Researcher: The target is a DUF3942 domain-containing protein from Bacillaceae, or possibly one domain of it.

Its sequence is: MDRKEIADKIRQSVIDKDKELIVDTIDKLKDSIARFYIHDVALKAKYPELSWKITTEPEGIKFNYKNTSLIVLLNQEDYKITVSKKTADDETVLDEIVANNGKLTCHDGEFNIDEVDDYLAKCFATLLD

The starting design, a 93-residue minibinder, is: GPYYIFYVPSKPDEFGMASSEEVALQERKEIAKELGIKLSEVKIVKATPEDVVPNSDPKIKKKKAVIKPDYVVIYDNGLAVKVPLKNQLKLNN

Backbone model:
Amino acid sequence: MDRKEIADKIRQSVIDKDKELIVDTIDKLKDSIARFYIHDVALKAKYPELSWKITTEPEGIKFNYKNTSLIVLLNQEDYKITVSKKTADDETVLDEIVANNGKLTCHDGEFNIDEVDDYLAKCFATLLD
Amino acid sequence: GPYYIFYVPSKPDEFGMASSEEVALQERKEIAKELGIKLSEVKIVKATPEDVVPNSDPKIKKKKAVIKPDYVVIYDNGLAVKVPLKNQLKLNN
């Protein structure tokens, strides 16, 4: 095995780990949003217009209240997670999450799962009060 | 309070929850359209917060619906929702 072959194998190993990290991240996002529904909203509040569902093609979750949706989807061709707000008339990208060399990044820098609080607020703060 | 779980037995990774029967019925229509399946393939069960239990099956790590003879189990990250099939809504075709 020559130096070029070794370097190619190292590069592919880093790419594969980044893909695993993104796949873990979409699972964590789905968990955070679904758990918010079960523990913080459905059990404590009377919001009959709330719903959520998970999907597989593309993989993700959609969380709905009235005419507004928080939509989190994994694009499996480029391994990018897109976070969107959808209303009856408009769809806006709130964030994009990628993995590079073992790091998750988003529009504001390093991605942390706590960003879900900001996504929920951007979609629903005025509707859930 | 009570909530509603809609799921697709033939596609166990496709499911969701709704806070009212009306929204659950609307979601059922939407998921059937998105998946290209008949409405009758999408089931709805009425659940309560007391149906939530710890997940006792460590092999199940992904969110999915598992159909048993007398109940459905919805697995969700260390938790499970176990709902008797007698709580399934009777749905018109």

Where does it sit on the target?

Modeller: The site combines a helical stretch, from Asp27 to His39, with a loop and a strand running from Tyr47 to Thr56. The binder's second strand pairs with that target strand through backbone hydrogen bonds. All structures and outcomes here are computed predictions, and binding has not been measured. Each round is compared with the best design so far, called the reference.

Researcher: What does Val53→Lys do in the binder?

Modeller: Predicted binding is unchanged, so the starting design remains the reference. Neither valine nor lysine at this fourth-strand position keeps a steady contact with the target, which probably explains the indifference.

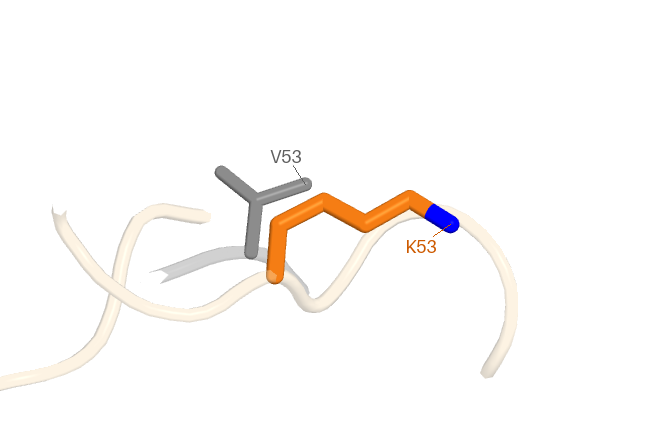
Val53→Lys, with the old side chain gray and the new one orange; target residues, blue in close-ups, are too distant to appear here. Each close-up shows one of several predicted models, with close polar atoms joined by dashes; the text goes by what most predictions agree on, which may be fewer bonds.

Researcher: And Asn77→Trp?

Modeller: It is predicted to be tolerated, without benefit. Either loop residue rests against target Asp31 and makes a backbone hydrogen bond to Arg35, so the large ring finds no new partner.

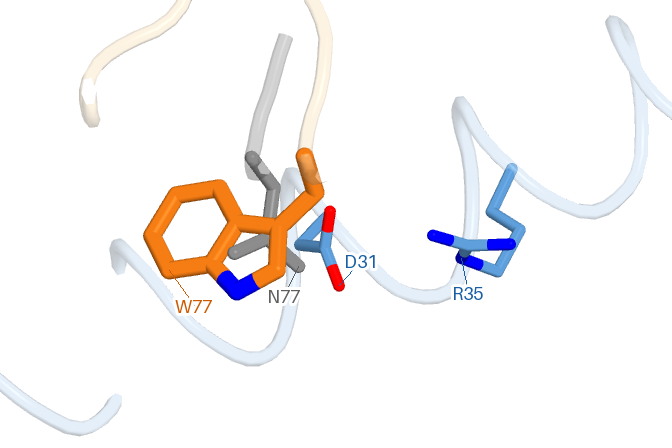
Asn77→Trp beside target Asp31 and Arg35.

Researcher: What about Glu27→Met, in the first helix?

Modeller: It ranks about the same and is not kept. Glutamate hydrogen-bonds to target Ser51 and Asn64, whereas methionine lies against Lys53. The new packing may offset the lost polar contacts.

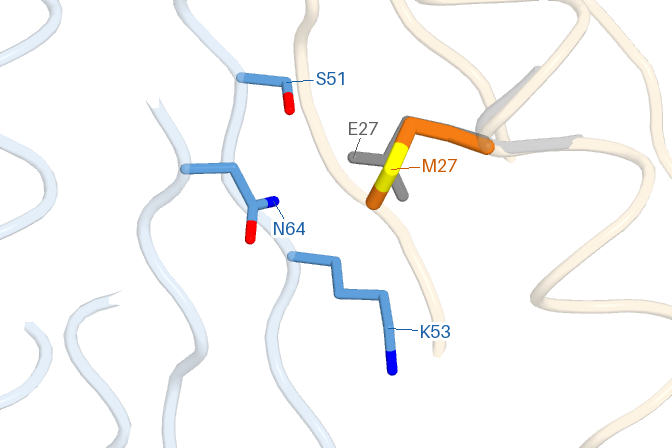
Glu27→Met with target Ser51, Lys53 and Asn64.

Researcher: How does Tyr3→Trp fare, in the first strand?

Modeller: Predicted binding is improved, and this becomes the reference. Tyrosine only grazes target Tyr37, while tryptophan settles against Ala42 and Leu43. Its broader ring probably covers nonpolar surface that tyrosine leaves exposed. Binder Ser19 also gains a hydrogen bond to the backbone of target Leu50.

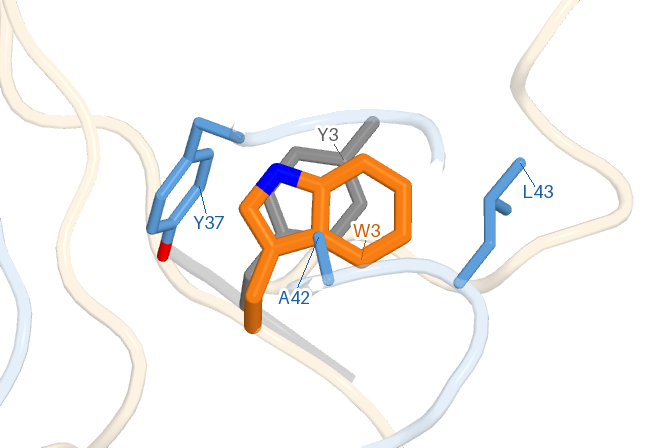
Tyr3→Trp with target Tyr37, Ala42 and Leu43.

Researcher: And Trp3→Leu at the same position?

Modeller: That ranks worse, so tryptophan stays. Leucine touches target Tyr37 but gives up Ala42 and Leu43, and binder Ser19 trades a hydrogen bond to target Tyr37 for one to the Glu49 backbone. With both tyrosine and leucine behind tryptophan, the size of the ring system seems to matter beyond simply being aromatic or hydrophobic.

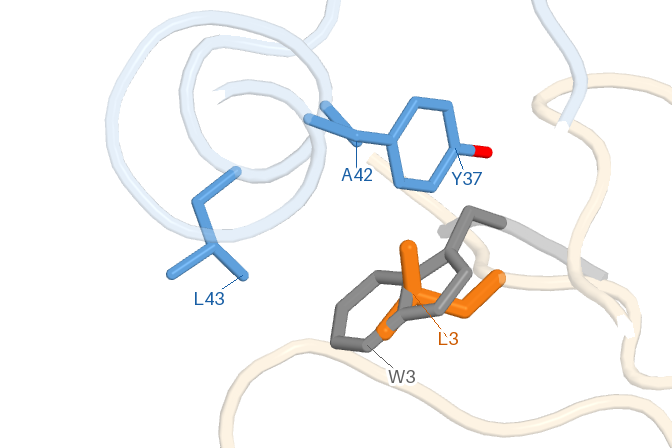
Trp3→Leu with target Tyr37, Ala42 and Leu43.

Researcher: What happens with Asp76→Thr, in the sixth strand?

Modeller: The substitution is predicted to be advantageous and is carried forward. Aspartate holds a negative charge close to target Asp31, while neutral threonine just brushes Ile38. With so little new contact, relief of charge repulsion is the likely reason. Elsewhere, binder Trp3 shifts from target Ala42 and Leu43 to Tyr37 and Lys44, so its partners are not fixed.

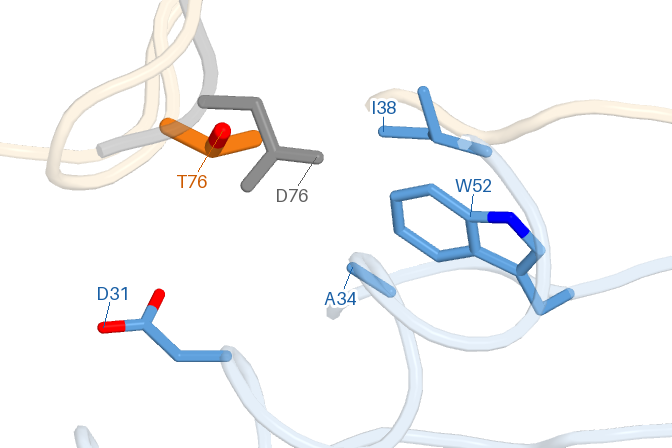
Asp76→Thr among target Asp31, Ala34, Ile38 and Trp52.

Researcher: What about Leu79→His, in the seventh strand?

Modeller: Predicted binding is reduced, and leucine is retained. Leucine lies against target Arg35 and His39, but histidine keeps only His39. The more polar ring may be a poorer match for the hydrocarbon part of the arginine side chain. Binder Trp3 also slips back to its earlier partners, so the effect may not be purely local.

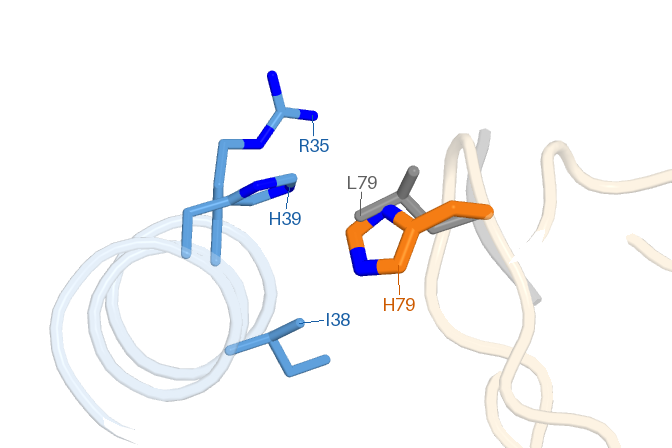
Leu79→His near target Arg35, Ile38 and His39.

Researcher: How does Lys63→Val turn out?

Modeller: It ranks better and becomes the reference. In this binder loop, lysine forms salt bridges with target Asp27 and Asp31 and leans on Lys30 and Asp31. Valine loses the bridges, keeps the packing and extends it to Ala34, Trp52 and Ile54. Exposed salt bridges often contribute little because water competes for the charges, so covering the nonpolar patch between the target's helix and strand is plausibly worth more. Binder Ile31 also gains contact with target Lys53.

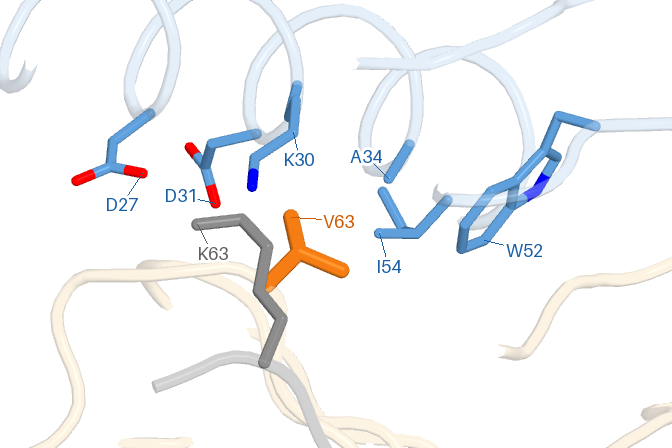
Lys63→Val with target Asp27, Lys30, Asp31, Ala34, Trp52 and Ile54.

Researcher: And Ala18→Gly, in the second strand?

Modeller: The ranking holds level, and alanine stays. This position hydrogen-bonds to target Tyr37 through its backbone, which glycine can do without the methyl group.

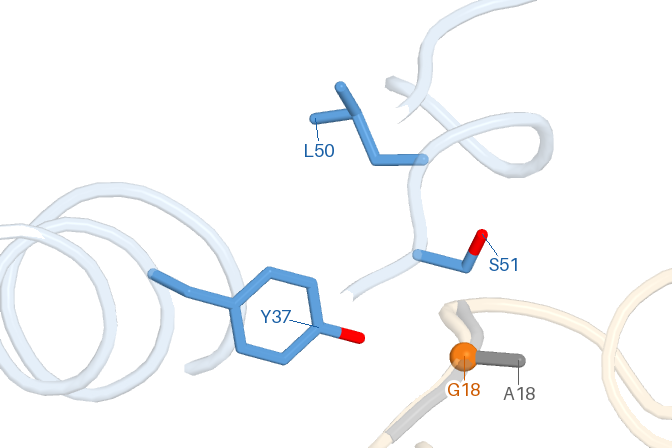
Ala18→Gly near target Tyr37, Leu50 and Ser51.

Researcher: What does Asn77→Asp do?

Modeller: It leaves predicted binding unchanged and is not adopted. In the current reference, the asparagine's backbone hydrogen-bonds to target Asp31 and Arg35. Aspartate keeps only the Asp31 bond and brings a like charge near that residue. The contacts do not explain why this charge is tolerated here when removing it helps at position 76.

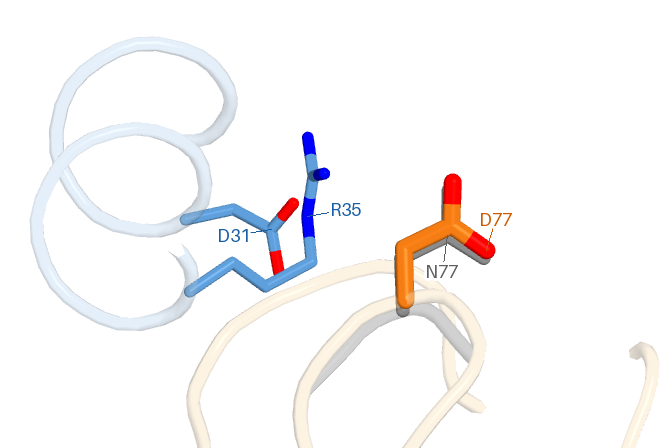
Asn77→Asp beside target Asp31 and Arg35.

Researcher: How about Phe15→Met, in the second strand?

Modeller: Methionine is predicted to be tolerated, with no gain. Like phenylalanine, it nestles against target Trp52 and Ile54 and pairs its backbone with that of Ile54. A flexible nonpolar chain can apparently stand in for the ring.

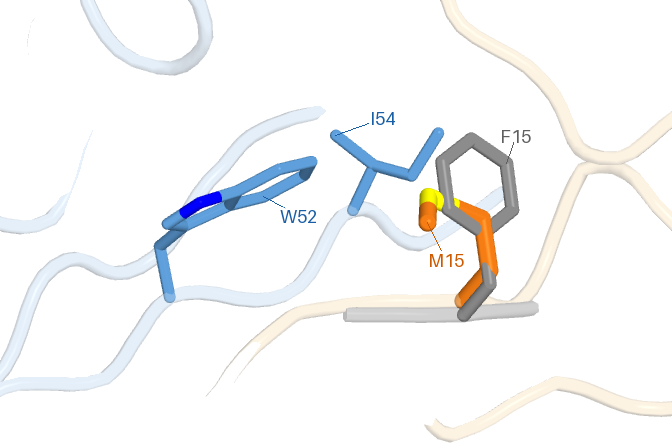
Phe15→Met against target Trp52 and Ile54.

Researcher: And its loop neighbour, Glu14→Leu?

Modeller: This ranks alongside the reference, which stays. Glutamate hydrogen-bonds to both the side chain and the backbone of target Thr56, whereas leucine only skims Ile54 and Thr56. Those hydrogen bonds therefore seem to add little.

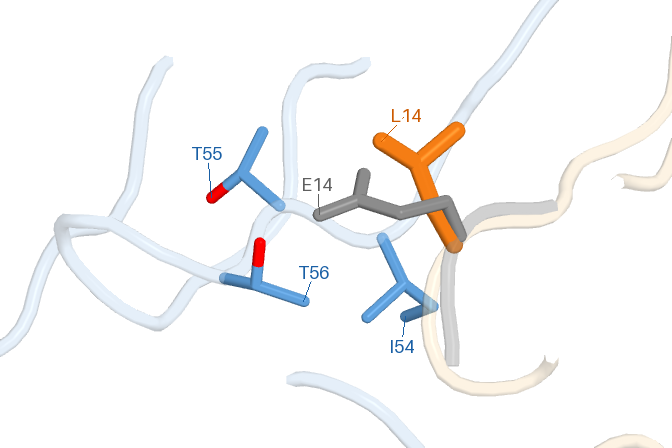
Glu14→Leu near target Ile54, Thr55 and Thr56.

Researcher: What comes of Val63→Ile?

Modeller: Predicted binding is unchanged, so valine remains. Isoleucine holds on to target Lys30 and Trp52 but loses Asp31, Ala34 and Ile54. A branched nonpolar side chain reaching Trp52 may matter more than the exact set of neighbours.

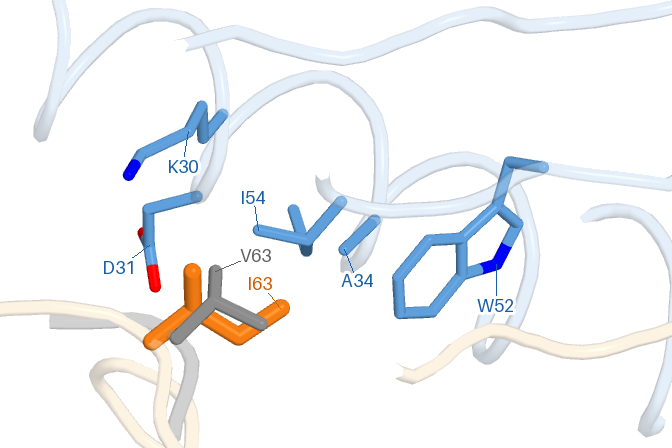
Val63→Ile with target Lys30, Asp31, Ala34, Trp52 and Ile54.

Researcher: And Asn77→Tyr?

Modeller: It ranks about the same and is set aside. Tyrosine retains the backbone hydrogen bond to target Asp31 and drops the one to Arg35. Tryptophan, aspartate and tyrosine each match asparagine, suggesting that this side chain counts for little.

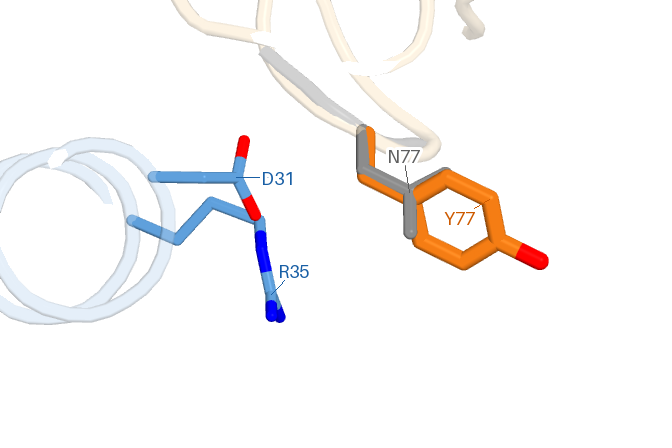
Asn77→Tyr beside target Asp31 and Arg35.

Researcher: What is the effect of Glu27→Asn?

Modeller: The substitution is predicted to be neutral. Glutamate now has a salt bridge with target Lys53 as well as hydrogen bonds to Ser51 and Asn64. The shorter asparagine keeps just the Ser51 bond, so the rest appears dispensable.

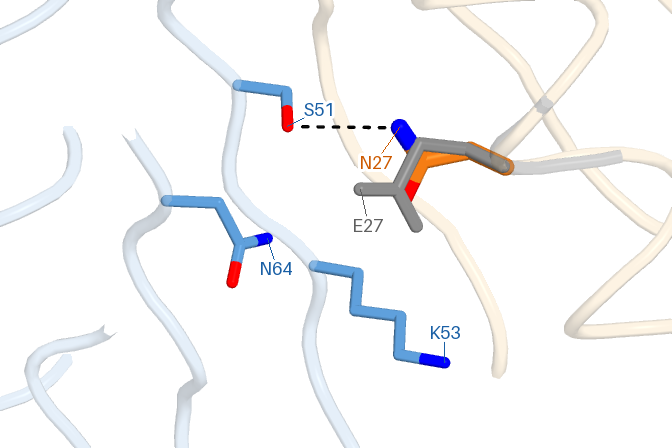
Glu27→Asn with target Ser51, Lys53 and Asn64.

Researcher: How does Leu79→Tyr compare?

Modeller: It ranks level, leaving leucine in place. In this reference leucine contacts target Ile38. Tyrosine does too, while also lying along Arg35 and hydrogen-bonding to its backbone. Binder Trp3 loses contact with target Tyr37, which may cancel any gain. A ring can evidently fit here, so histidine's drawback is more likely its polarity or shorter reach.

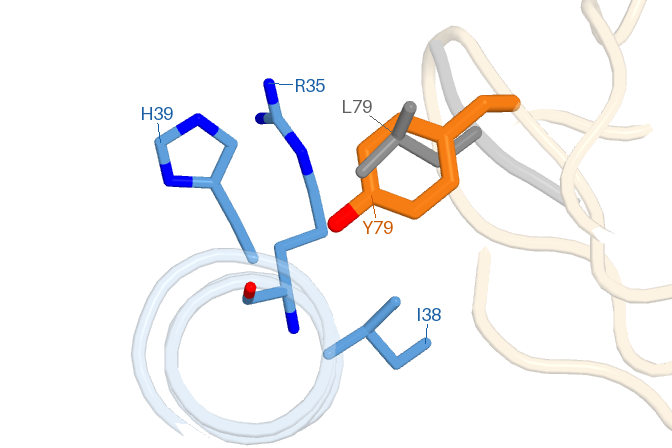
Leu79→Tyr near target Arg35, Ile38 and His39.

Researcher: What about Thr76→Ile?

Modeller: Isoleucine is predicted to be tolerated but does not displace threonine. Threonine now rests on target Arg35, and isoleucine adds Ala34 and Ile38. Meanwhile binder Val63 loses target Ala34, and binder Val81 loses target Ile38, so the larger side chain may merely take over surface already covered. The tie fits the idea that shedding the negative charge is what counts here.

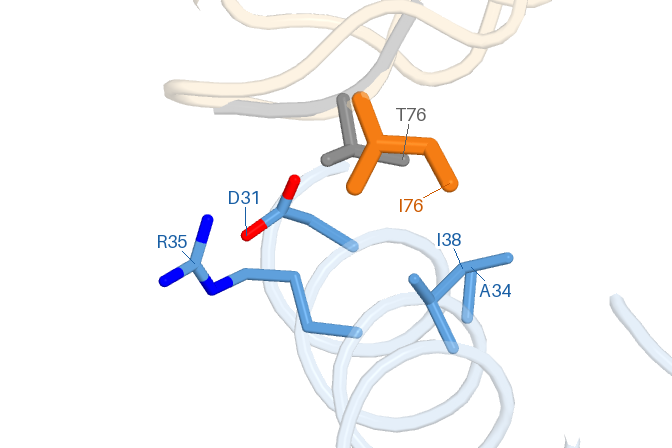
Thr76→Ile among target Asp31, Ala34, Arg35 and Ile38.

Researcher: And Glu27→Met, this time on the current reference?

Modeller: Again predicted binding is unchanged, and glutamate stays. Methionine replaces the hydrogen bonds and salt bridge with packing against target Ser51 and Lys53. Charged, neutral polar and nonpolar residues all seem to serve here.

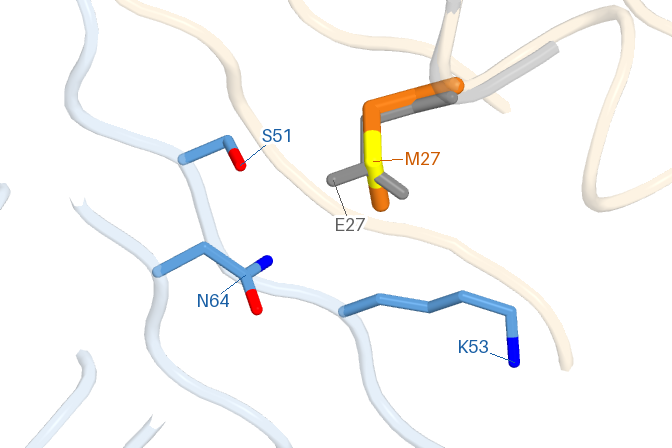
Glu27→Met with target Ser51, Lys53 and Asn64.

Researcher: What does Ser19→Ile do, in the loop after the second strand?

Modeller: It is predicted to be severely damaging, and serine is kept. Serine's hydroxyl hydrogen-bonds to target Tyr37 and the backbone of Leu50. Isoleucine preserves the bonds made by its own backbone and touches more of the target, adding Tyr37, Ala42, Tyr47 and Leu50 to the packing against Pro48, but it has no hydroxyl. It probably crowds a tight spot and leaves polar groups without partners, a cost the extra packing cannot repay.

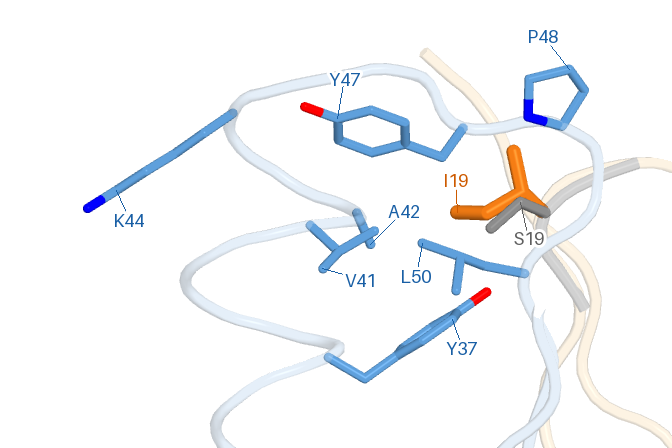
Ser19→Ile among target residues including Tyr37, Ala42, Tyr47, Pro48 and Leu50.

Researcher: Which design is best overall?

Modeller: The one carrying Tyr3→Trp, Asp76→Thr and Lys63→Val. It ranks far better than the start, and its interface is predicted with confidence.

Its sequence is: GPWYIFYVPSKPDEFGMASSEEVALQERKEIAKELGIKLSEVKIVKATPEDVVPNSDPKIKKVKAVIKPDYVVIYTNGLAVKVPLKNQLKLNN

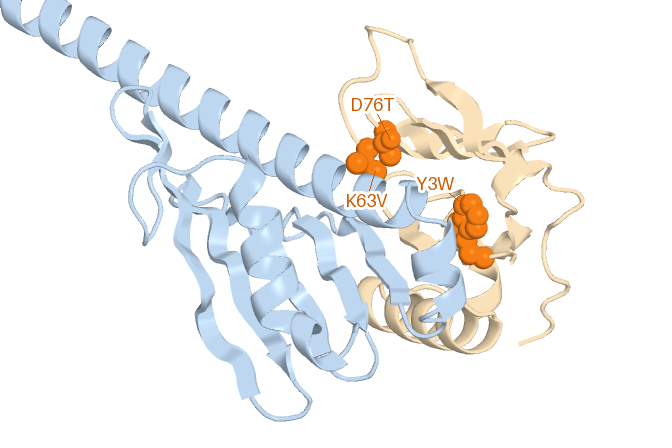
The final complex, with the target pale blue, the binder pale orange and the side chains that differ from the start as orange spheres.

Researcher: So what does this target want from a binder?

Modeller: The predictions favor an interface built on strand pairing, with binder Phe15, Met17 and Ser19 bonded to the backbones of target Ile54, Trp52 and Leu50. Position 15 accepts either phenylalanine or methionine, while position 19 favors small, hydrogen-bonding serine. Around that core, they favor a large tryptophan ring at binder position 3, branched nonpolar valine or isoleucine at 63, uncharged threonine or isoleucine at 76, and leucine or tyrosine at 79 against the target helix. Binder positions 14, 18, 27, 53 and 77 tolerate the alternatives tried.

They disfavor leucine or tyrosine at 3, lysine at 63 despite its salt bridges, aspartate at 76 beside target Asp31, and histidine at 79. Above all, they argue against replacing Ser19 with bulky, nonpolar isoleucine.